Student: How can a nanobody grip a site where greasy side chains lie among both positive and negative charges? The target is the ribonuclease P protein component from Actinomycetes.

Target sequence: MLPTRHRMRTSAHFSTTVRSGARGGRRNVVVSVRLSTGAPSRVGFVVSKAVGNAVTRNKVKRRLRELSAETVRERPEGMDLVVRALPPAATAPWDELARDYRSAVATAVRRCA

Starting nanobody: EVQLVESGGGVVQPGGSLRLSCAASGFNVYIRIMYWYRQAAGIERELIARIKRSGSTYYVDSVKGRFTISRDNSENTMYLQMNSLRAEDTGLYYCAALGIELEIDYVKTYWGQGTLVTVSS

Tutor: It has to bury nonpolar surface without leaving charges stranded. Every structure and outcome here is computed, not measured. Numbering is sequential along each chain, with no antibody scheme, and residues are the binder's unless marked as the target's.

Student: The first round is K108H, in CDR3. What is its impact on binding strength?

Tutor: The starting design has no reliable pose, so the contacts of Lys108 are unknown. Predicted binding strength decreases. The variant cannot be placed either, leaving the drop unexplained, and the start remains our working design.

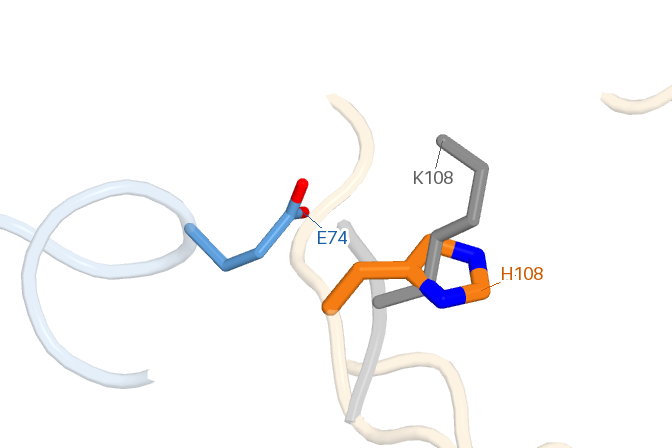
K108H near target Glu74, with the old side chain gray, the new one orange and target residues blue. In every panel, a dashed line is a polar contact in that particular model; the text goes by what most predictions agree on, which may be fewer bonds.

Student: Would V107H, next door and also without known contacts, count as affinity-maturing?

Tutor: No, it erodes predicted affinity. Histidine is larger and more polar than valine, but no dependable pose shows whether that matters.

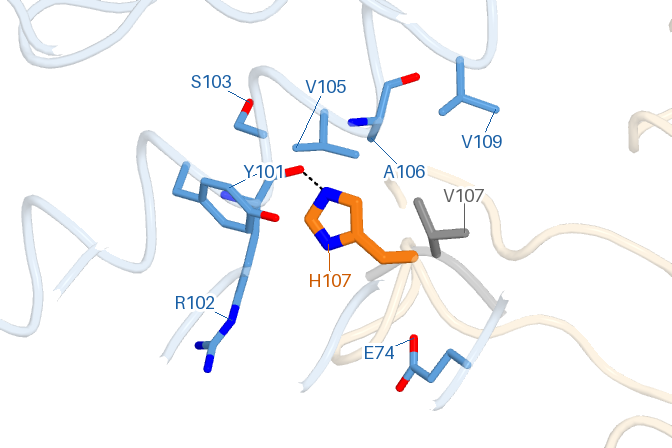
V107H with target Val105, Ala106 and Val109.

Student: S54T/L98W/D105W changes one CDR2 and two CDR3 residues, their contacts likewise unknown. True or false: it would outperform the working design.

Tutor: False, it is expected to underperform. Its placement stays uncertain, and although two tryptophans add considerable bulk, no single mutation can be blamed.

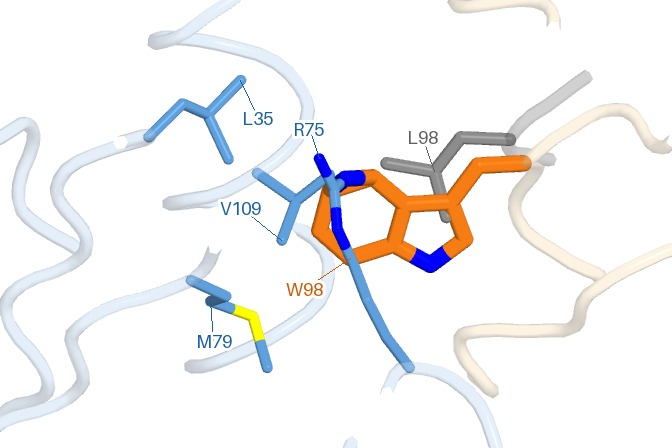
L98W with target Leu35, Arg75, Met79 and Val109.

Student: Ile33, in CDR1, has no assignable partner. After I33R, how well does the nanobody bind?

Tutor: Less well than before, the prediction suggests. A branched hydrophobe becomes a long cation, but there is still no settled pose to explain the loss.

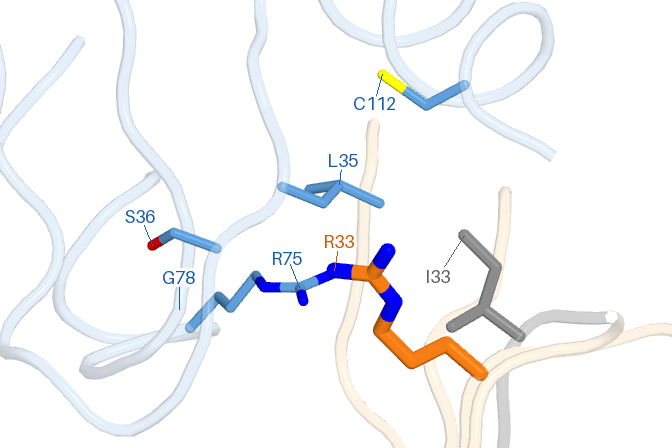
I33R with target Leu35, Arg75 and Cys112.

Student: Its neighbor Arg32 is equally unplaced. What does R32E do to binding strength?

Tutor: Predicted binding strength increases, and a credible pose appears. Glu32 rests against target Val109 and Ala113 and hydrogen-bonds to the latter's backbone. With target Arg110 nearby, reversing the charge plausibly relieves repulsion. R32E enters the working design.

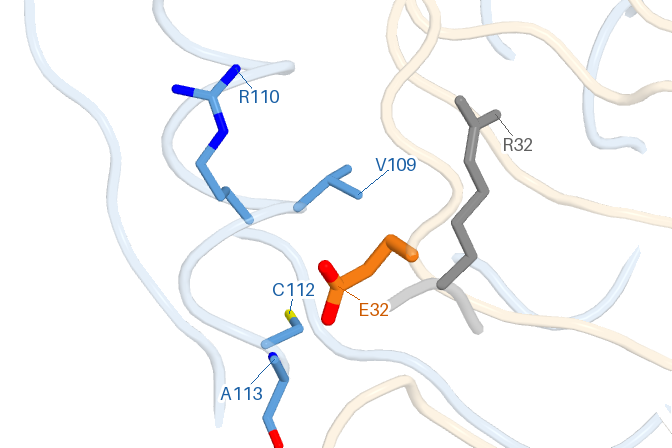
R32E with target Val109, Arg110 and Ala113.

Student: In that pose, CDR2's Tyr58 touches target Thr37. Asp105 meets target Ser103 and Ala106, hydrogen-bonding to the serine, and Lys108 lies against target Glu74. Would Y58W/D105W/K108H mature affinity?

Tutor: No, computed affinity falls sharply, and the pose becomes unreliable. K108H was unfavorable alone earlier, and tryptophan cannot accept a hydrogen bond as aspartate does, but this round cannot apportion the damage.

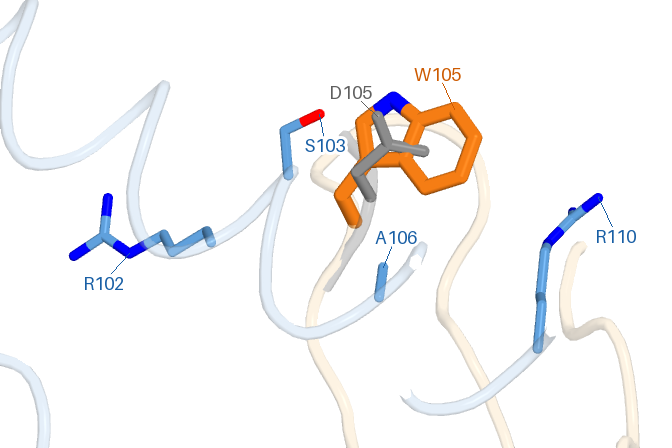
D105W with target Arg102, Ser103 and Ala106.

Student: Leu98, in CDR3, sits against target Met79. True or false: L98F would beat the working design.

Tutor: False, the two are predicted to roughly tie. Phe98 reaches target Leu35, Arg75 and Val109. However, Tyr35 loses its packing and Tyr37 its hydrogen bond with target Arg75, while Val107 leaves target Val105. Gains and losses seem to cancel, and Leu98 stays.

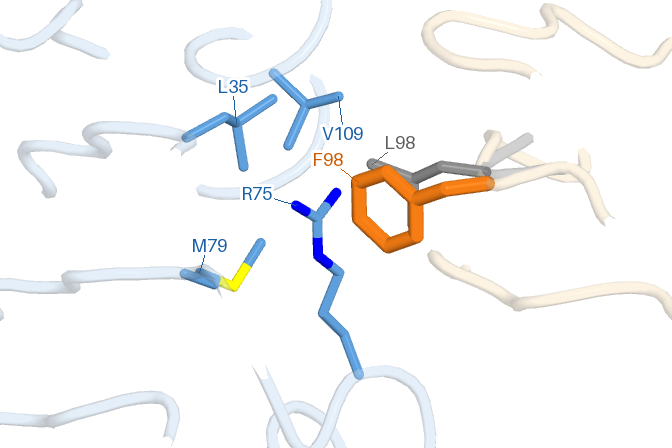
L98F with target Leu35, Arg75, Met79 and Val109.

Student: How well does it bind after L98E, replacing that same leucine beside target Met79?

Tutor: Probably far less well, according to the prediction, which gives no trustworthy pose. Target Arg75 is close, but stripping water from a carboxylate in this greasy spot may cost more than any charge pairing repays.

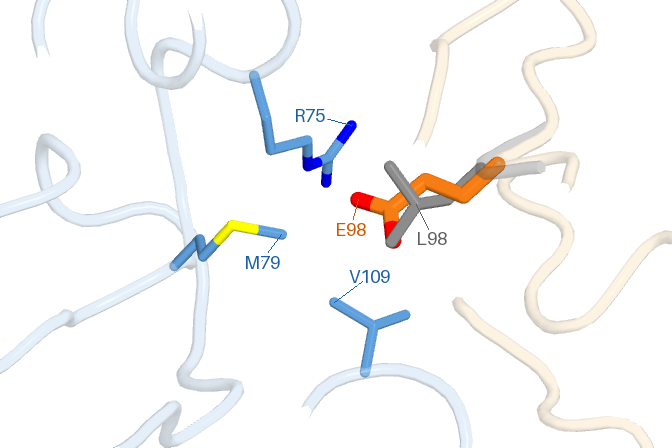
L98E laid onto the earlier design's pose, with target Arg75, Met79 and Val109.

Student: Arg50, in CDR2, makes no consistent contact with the target. What is the impact of R50S?

Tutor: Modelled binding strength decreases greatly, and the docking becomes uncertain. Contacts don't explain this. Perhaps Arg50 supports the nanobody's own loops.

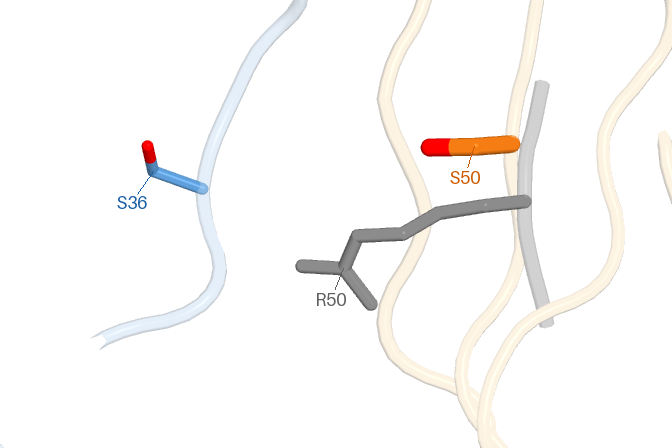
R50S with target Ser36.

Student: Lys52, also in CDR2, hydrogen-bonds to the backbone of target Cys112 and touches target Ala113. Is K52F affinity-maturing?

Tutor: No, it lowers predicted affinity and leaves no clear pose. A phenyl ring cannot donate that hydrogen bond, which may loosen the hold on the end of the target chain.

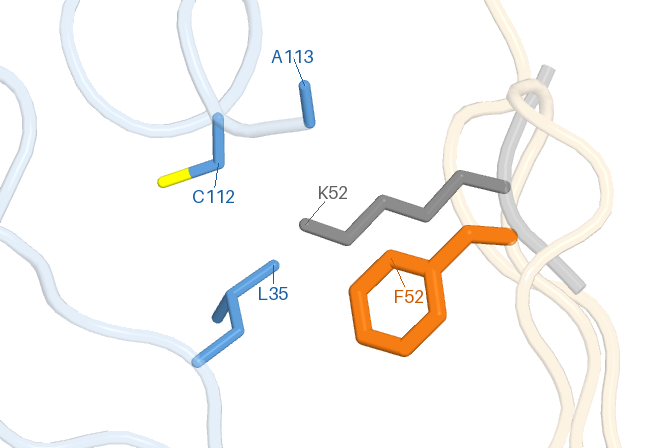
K52F with target Leu35, Cys112 and Ala113.

Student: K52M/Y58N/T109L replaces that lysine, the tyrosine against target Thr37, and CDR3's Thr109, which hydrogen-bonds to the backbone of target Glu74. True or false: it would outperform the working design.

Tutor: False, it is predicted to fall far short, with no definite placement. Two hydrogen-bonding groups and an aromatic contact go at once, and any of them could matter.

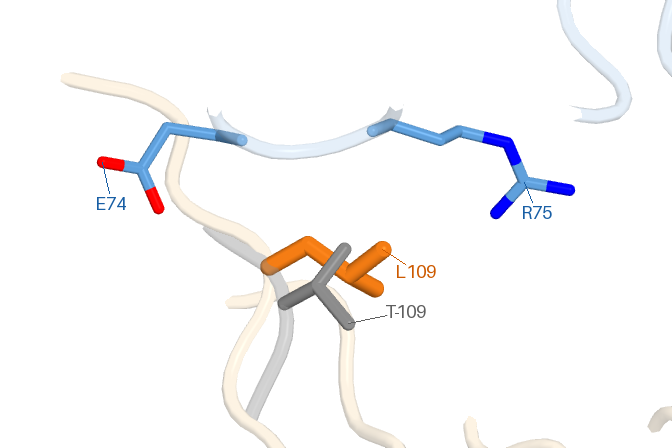
T109L with target Glu74 and Arg75.

Student: Back at Leu98 and its contact with target Met79, how is binding after L98V?

Tutor: It is expected to be much weaker, and the pose is no longer secure. Valine is nonpolar but shorter. Since phenylalanine ties and glutamate does poorly, this position appears to need both reach and hydrophobicity.

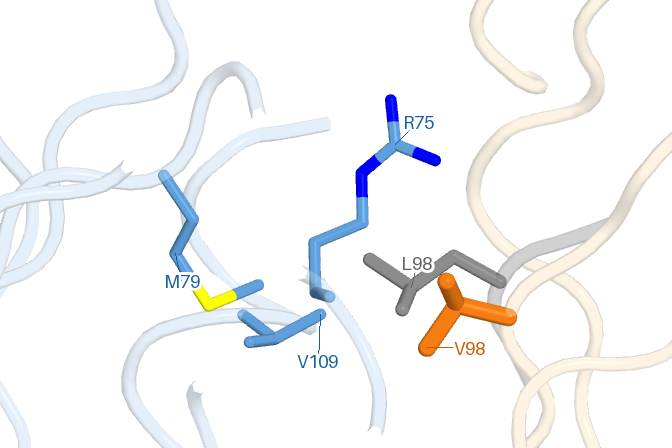
L98V laid onto the earlier design's pose, with target Arg75, Met79 and Val109.

Student: T109R changes only the threonine bonded to the backbone of target Glu74. What happens to binding strength?

Tutor: It drops steeply in the prediction, with no convincing pose. Threonine's hydroxyl probably suits a close approach to that backbone, whereas arginine is long and brings positive charge toward target Arg75.

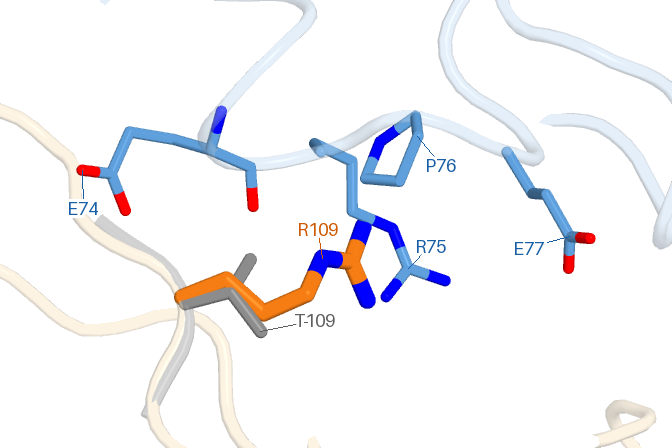
T109R laid onto the earlier design's pose, with target Glu74, Arg75 and Glu77.

Student: Tyr30, in CDR1, leans on target Arg110. Would Y30D be considered affinity-maturing?

Tutor: Yes, predicted affinity rises greatly. Asp30 forms a salt bridge with target Arg110, and Glu32 now touches that arginine too. Ser54 gains a backbone-to-backbone hydrogen bond with target Ala113, though Tyr35 loses its hydrogen bond to target Arg75. Charge pairing likely serves this basic patch better than the ring did. Y30D joins R32E in the working design.

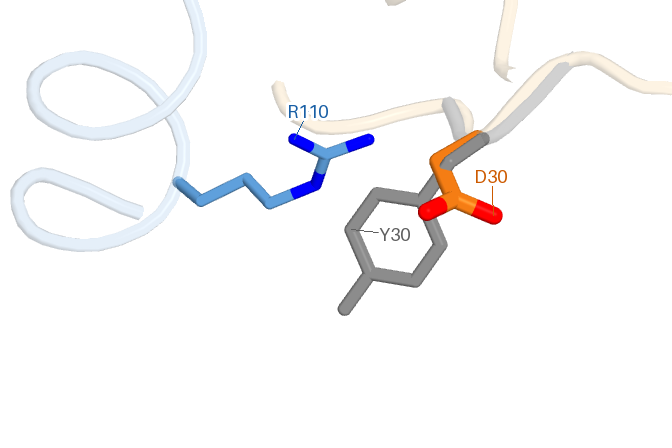
Y30D with target Arg110.

Student: Val107 now nestles against target Val105 and Ala106. True or false: V107R would do better than the working design.

Tutor: False, it is computed to do far worse and cannot be placed reliably. Together with the histidine result, this suggests that the nonpolar face of this target helix disfavors large polar side chains.

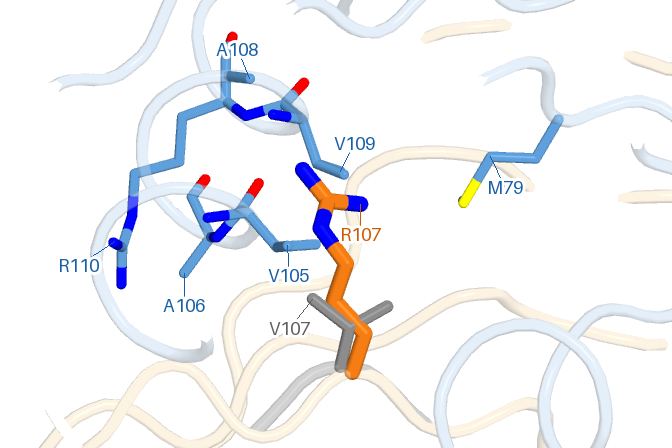
V107R laid onto the earlier design's pose, with target Val105, Ala106 and Val109.

Student: Ile33 touches target Leu35. In CDR3, Ile104 has no regular partner and Tyr106 lies against target Glu74. After I33V/I104T/Y106R, how well does the nanobody bind?

Tutor: Probably better than before, going by the prediction. Val33 only grazes target Leu35 and Ala113, and Thr104 brushes target Arg102. Arg106 forms a salt bridge with target Glu70 and lies against target Arg102 despite their like charges.

Elsewhere, Lys108 gains a salt bridge with target Glu74, and Asp105 reaches target Arg102 but loses its hydrogen bond to target Ser103. Val107 slips off target Ala106. The new salt bridges may outweigh the losses, but no mutation is tested alone. All three are carried forward.

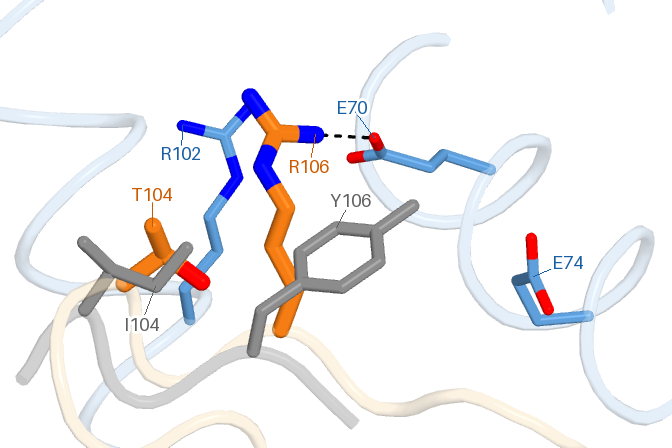
Y106R and I104T with target Glu70, Glu74 and Arg102.

Student: Ile100, in CDR3, fits against target Ala106, Val109 and Arg110. How does I100W affect binding strength?

Tutor: Predicted binding strength decreases by a wide margin, and no firm pose remains. The indole is probably too bulky to lie against the helix as isoleucine does, and Ile100 stays.

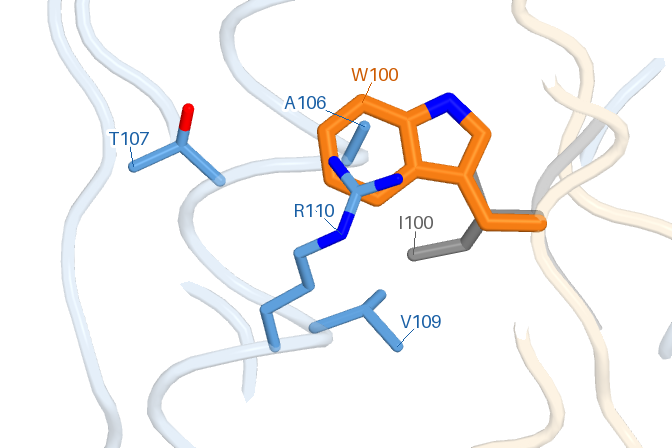
I100W laid onto the earlier design's pose, with target Ala106, Val109 and Arg110.

Student: Which design ranks best overall?

Tutor: The one carrying Y30D/R32E/I33V/I104T/Y106R. It is predicted to bind far better than the start, with a confidently modelled interface.

Its sequence: EVQLVESGGGVVQPGGSLRLSCAASGFNVDIEVMYWYRQAAGIERELIARIKRSGSTYYVDSVKGRFTISRDNSENTMYLQMNSLRAEDTGLYYCAALGIELETDRVKTYWGQGTLVTVSS

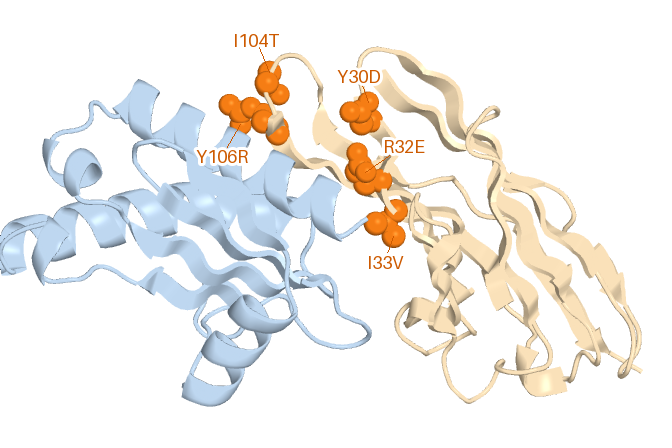
The whole final complex, with the target pale blue, the binder pale orange and side chains that differ from the start as orange spheres.

Student: So what does this target want from a binder?

Tutor: The predictions favor charges matched patch by patch around a nonpolar center. In CDR1 they favor acids at 30 and 32, which both form salt bridges with target Arg110 in the best design. In CDR3, Arg106 and Lys108 pair with target Glu70 and Glu74, though the support for Arg106 comes from a combined change.

The center favors hydrophobes of suitable size: leucine or phenylalanine at 98, near target Arg75 and Met79, and isoleucine at 100 and valine at 107, by the target helix. Around them, Lys52 and Thr109 supply hydrogen bonds to the target backbone, Tyr35 and framework Tyr37 engage target Arg75, and Tyr58 and framework Leu47 cover target Thr37.

The predictions argue against shortening or charging position 98, putting tryptophan at 100 or phenylalanine at 52, and placing arginine at 32, 33, 107 or 109. They also favor keeping Arg50, even though it has no lasting contact with the target.